Biochemist: The target is a BrnT family toxin from Pseudomonadota, possibly one domain of it: MDITYDSVKHDRNIRERGLSFARVAEVDFNTALIFPDTRKEYGETRYIALCYLDGRLHVLCFTETGMGIRVISFRKANAREVKRHGKPQTID

The starting binder is a nanobody: QLQLVESGGGLVQAGGSMRLSCAASRNVDLPLMGWHRQAPGKQRELVAKILGNYERYADSVKGRFTISRDNTKNTVYLQMNSLKVEDTAVYYCAAIRFSEDKEYWGQGTQVTVSS

Numbering each chain sequentially, without an antibody scheme, how does the binder sit?

Structural biologist: Every structure and outcome here comes from computation, with nothing measured. The binder's Pro31, Leu51, Tyr54 and Phe98 cover a hydrophobic target patch including Phe29, Ile34, Tyr47 and Phe62. Its Lys49 and Arg56 form salt bridges with target Glu64, while His36, Ile96 and Glu103 surround target Met67. CDR3 also runs along the target's N-terminus.

Biochemist: What do the binder replacements p.Pro31Thr + p.Ile96Arg do?

Structural biologist: Predicted affinity is far lower. Pro31 rests on target Phe29, and Ile96 on target Asp2 and Met67, but the variant cannot be placed reliably. Either replacement could be responsible. The start remains the current lead.

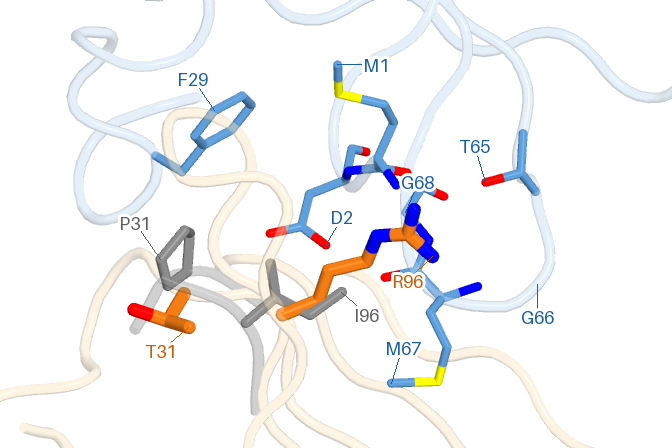
The replacements p.Pro31Thr + p.Ile96Arg are overlaid on the lead's pose near target Phe29 and Met67, with old side chains gray, new ones orange and target residues blue. Throughout, dashed lines are the polar contacts of just the one model drawn; the text counts only contacts that most of the models share.

Biochemist: And p.Leu51Glu + p.Ile96Leu + p.Glu103Phe?

Structural biologist: Much lower predicted affinity, with no dependable pose. Leu51 lies against target Phe29, Ile34 and Phe62, where burying a carboxylate would probably be costly, though both changes beside target Met67 may contribute.

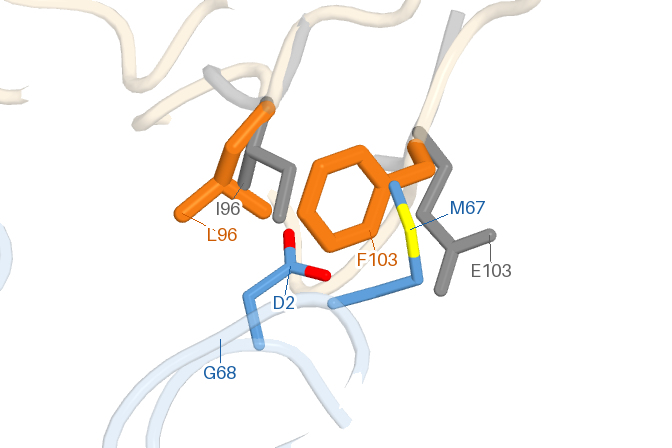
An overlay places p.Ile96Leu + p.Glu103Phe beside target Asp2 and Met67.

Biochemist: What about p.Arg56Ser + p.Glu103Asp?

Structural biologist: Predicted affinity is lower, and the placement uncertain. Serine cannot reproduce Arg56's salt bridge to target Glu64, while aspartate shortens the side chain against target Met67 and remains negative, like nearby target Asp2.

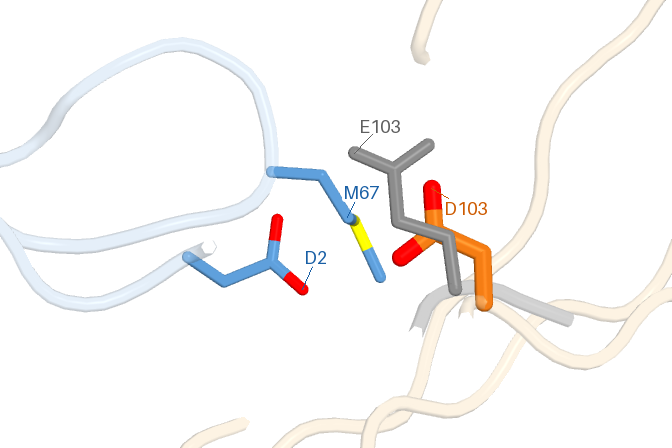
Target Asp2 and Met67 accompany p.Glu103Asp.

Biochemist: How does p.Asn53Thr + p.Tyr54Trp + p.Ser99Arg fare?

Structural biologist: Predicted affinity is higher, making this the current lead. Trp54 gives up tyrosine's hydrogen bond to target Tyr47, but keeps contact with target Ile34 and Tyr47 and extends to Phe62, Glu64 and Ile69. Thr53 hydrogen-bonds to the target's Ile34 backbone, and Arg99 grazes target Ala25 and Glu26. Binder Arg56 now bonds to target Tyr47, while Leu51 loses target Ile34 and Phe62. The broader ring plausibly helps, but this variant doesn't isolate it.

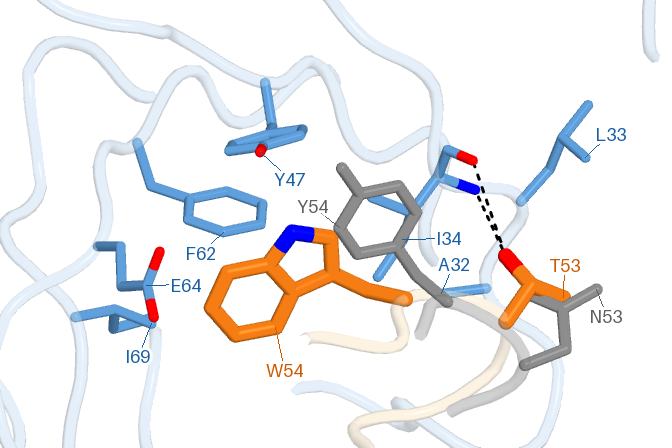
Here p.Asn53Thr + p.Tyr54Trp appear with target Ile34, Tyr47 and Phe62.

Biochemist: On that lead, what does p.Gly52Asp do?

Structural biologist: It sharply lowers predicted affinity and leaves no trustworthy pose. Gly52 just brushes target Phe29, so there may be little room for a charged side chain, or the loop may need glycine's flexibility.

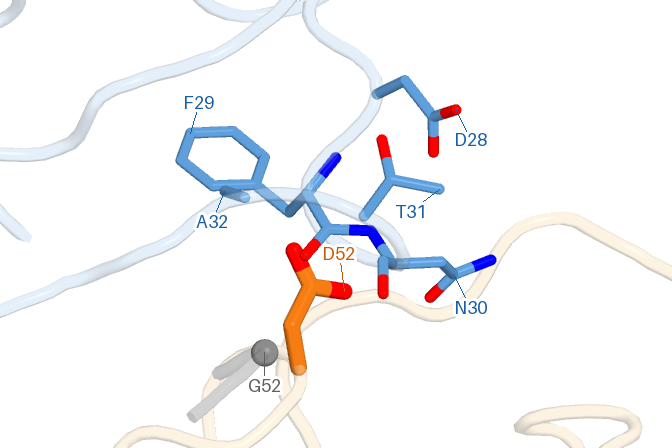
An overlay shows p.Gly52Asp near target Phe29 and Asn30.

Biochemist: And p.Trp54Tyr + p.Ile96Ser + p.Glu100Leu?

Structural biologist: Predicted affinity is far lower. The variant removes Trp54's broad ring and Ile96's bulk against target Met67; Glu100 has no consistent contact to lose. Without a reliable pose, the cause stays open.

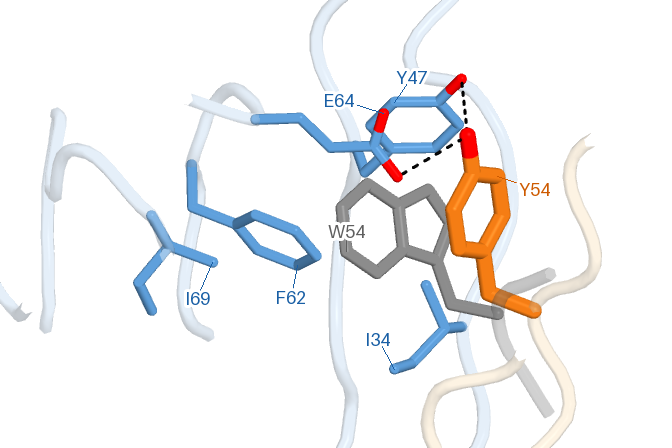
Target Ile34, Tyr47 and Phe62 surround p.Trp54Tyr.

Biochemist: What about p.Pro31Asn + p.Trp54Tyr?

Structural biologist: Again, far lower predicted affinity and an unresolved pose. Both replacements reduce nonpolar surface facing the target's hydrophobic patch, and losing proline may also loosen CDR1.

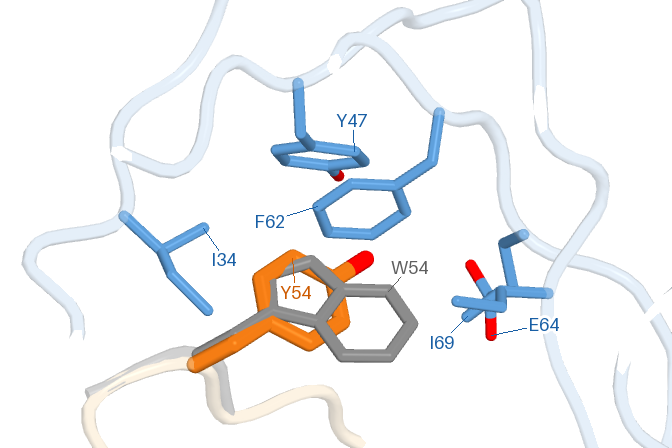
An overlay sets p.Trp54Tyr against target Ile34 and Tyr47.

Biochemist: What happens with p.Phe98Val?

Structural biologist: That alone makes predicted affinity much lower. Phe98 spans target Asp2, Ile3, Ala25 and Phe29. Valine's contacts are uncertain, but it is probably too short to bridge them.

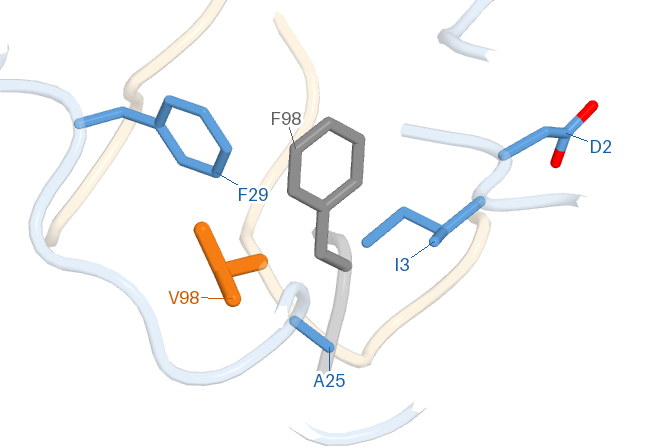
Target Asp2, Ile3, Ala25 and Phe29 frame p.Phe98Val.

Biochemist: And p.Leu32Tyr?

Structural biologist: Predicted affinity is lower, with no settled placement. Leu32 lightly touches target Met67 and Gly68, and a bulky ring may fit poorly beside that loop.

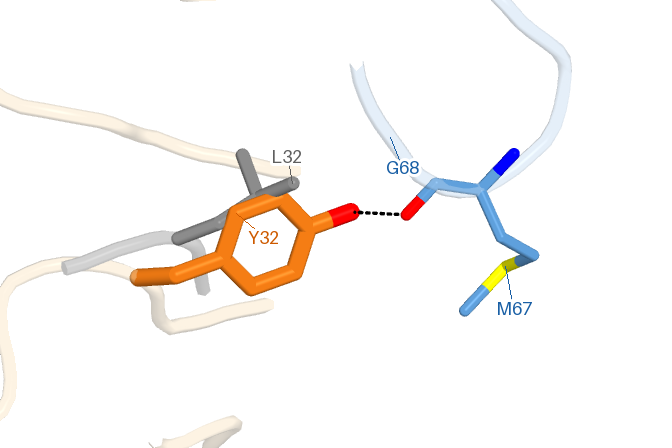
Here p.Leu32Tyr appears beside target Met67 and Gly68.

Biochemist: How about p.Leu51Asn + p.Ala94Val + p.Asp101Leu?

Structural biologist: Predicted affinity comes out far lower. In the current lead, Leu51 meets target Phe29, Ala94 skims target Met67, and Asp101 touches target Met1 and hydrogen-bonds to the Asp2 backbone. Leucine's side chain cannot make such a bond, and asparagine is less hydrophobic, but no credible pose separates these effects.

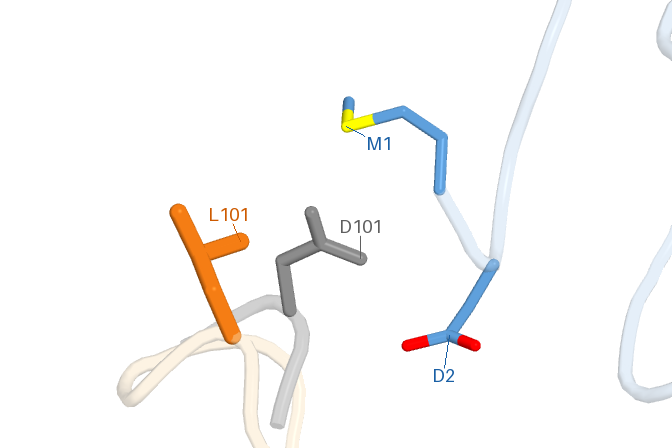
An overlay shows p.Asp101Leu with target Met1 and Asp2.

Biochemist: And p.Ile96Ser + p.Arg97Ser?

Structural biologist: Predicted affinity is far higher, and both replacements join the current lead. Ser96 trades isoleucine's packing for a hydrogen bond to the target's Met67 backbone. Ser97 grazes target Asp2, where arginine has no consistent contact. Leu51 regains target Ile34 and Phe62, and Arg99 bonds to the target's Glu26 backbone, although Trp54 loses target Ile69 and Arg56 its bond to target Tyr47. The loops may seat better overall. Ser96 also appears in an earlier losing combination, so its companions matter.

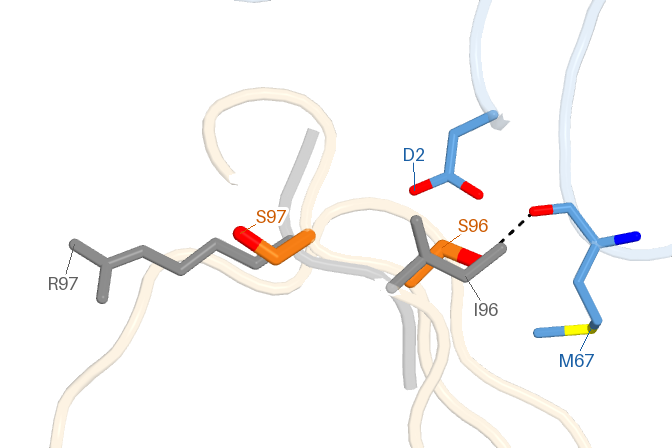
Target Asp2 and Met67 accompany p.Ile96Ser + p.Arg97Ser.

Biochemist: What does p.Gly34Ala + p.Arg56Asn give?

Structural biologist: Essentially unchanged predicted affinity, so neither is kept. Binder Ala34 meets target Met67 more fully than glycine, while Asn56 loses the salt bridge to target Glu64. A gain and a loss may cancel.

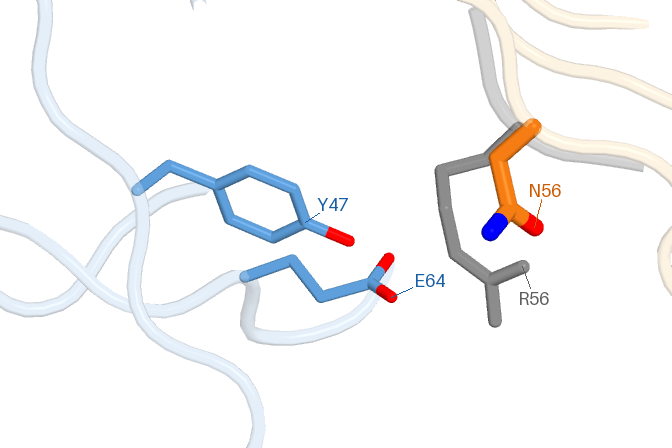
Here p.Arg56Asn appears with target Tyr47 and Glu64.

Biochemist: And p.Lys49Asn + p.Arg99Tyr + p.Glu103Leu?

Structural biologist: Far lower predicted affinity, without a dependable pose. Lys49 pairs with target Glu64 and bonds to the target backbone at Thr65 and Gly66, which short, neutral asparagine probably cannot match. Disturbing Arg99 at target Glu26, or Glu103 at target Met67, could also matter.

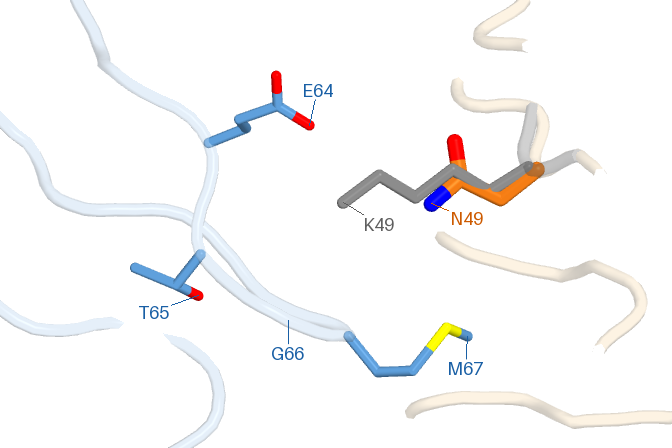
An overlay places p.Lys49Asn near target Glu64, Thr65 and Gly66.

Biochemist: What about p.Gly34Leu?

Structural biologist: Higher predicted affinity makes this the current lead. Binder Leu34 nestles against target Met67, which glycine scarcely reaches, and framework Trp105 takes over from His36 against that methionine. Better hydrophobic enclosure seems to outweigh lost hydrogen bonds to the target backbone at Gly66 and Glu26.

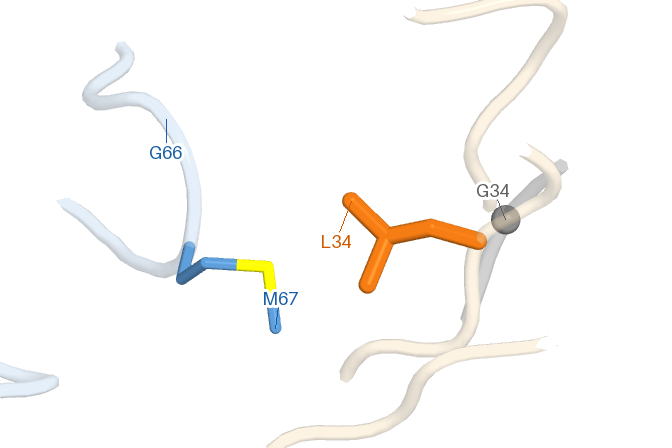
Target Gly66 and Met67 are drawn with p.Gly34Leu.

Biochemist: How does p.Leu51Phe + p.Arg56Gln + p.Ser96Gly fare?

Structural biologist: Predicted affinity is much lower, and the pose indeterminate. Phenylalanine may crowd Leu51's site among target Phe29, Ile34 and Phe62. Glutamine lacks the charge for target Glu64, and glycine lacks serine's hydroxyl near the target's Met67 backbone. Any could contribute.

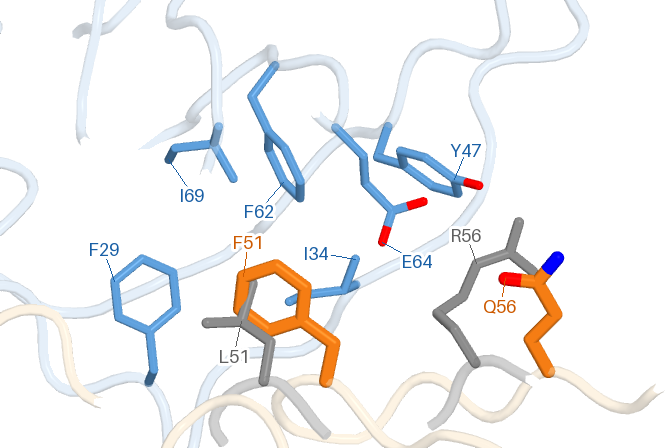
An overlay shows p.Leu51Phe + p.Arg56Gln near target Phe29, Phe62 and Glu64.

Biochemist: And p.Trp54Tyr + p.Asp101Asn?

Structural biologist: This variant has lower predicted affinity. Tyr54 keeps target Ile34 and Tyr47 and hydrogen-bonds to target Glu64, but no longer reaches Phe62. Asn101 preserves aspartate's contacts while removing a like charge near target Asp2. That suggests the smaller ring is the cost, though other contacts shift too and neither replacement is isolated.

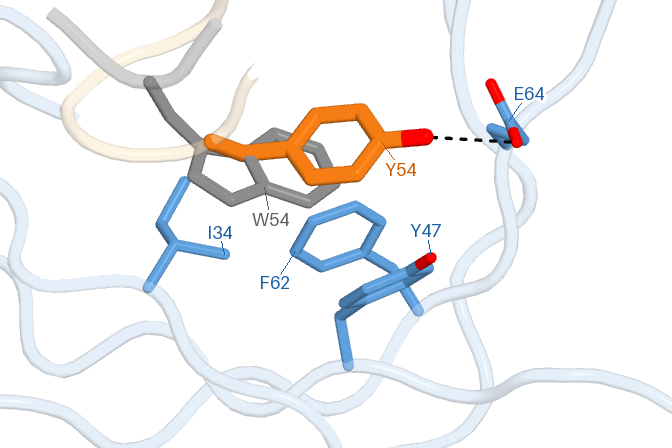
Here p.Trp54Tyr appears with target Ile34, Tyr47, Phe62 and Glu64.

Biochemist: Which design is best overall?

Structural biologist: The one carrying p.Gly34Leu + p.Asn53Thr + p.Tyr54Trp + p.Ile96Ser + p.Arg97Ser + p.Ser99Arg. Its interface is confidently modelled, and its predicted affinity is far higher than the start's: QLQLVESGGGLVQAGGSMRLSCAASRNVDLPLMLWHRQAPGKQRELVAKILGTWERYADSVKGRFTISRDNTKNTVYLQMNSLKVEDTAVYYCAASSFREDKEYWGQGTQVTVSS

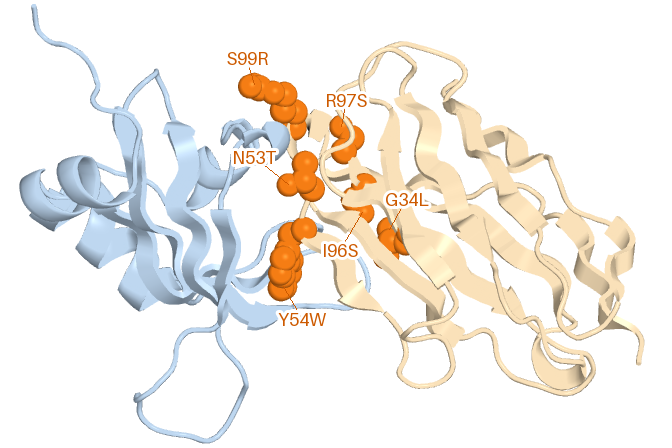
The final complex shows the target pale blue, the binder pale orange and side chains differing from the start as orange spheres.

Biochemist: So what does this target want from a binder?

Structural biologist: The predictions favor nonpolar cover for target Phe29, Ile34 and Phe62, supplied by binder Pro31, Leu51 and large aromatics at 54 and 98. They favor leucine at binder position 34 against target Met67, with a small hydrogen-bonding Ser96, alongside Ser97, at that methionine's backbone. Positive Lys49 and Arg56 complement target Glu64, although Arg56 is dispensable in one combination, and binder residues 101 and 102 hydrogen-bond to target Asp2.

Single replacements argue against shrinking Phe98, putting aspartate at 52 or putting tyrosine at 32. Combined replacements suggest, less firmly, avoiding polar residues at 31 and 51, a smaller ring at 54 and loss of the charge at 49.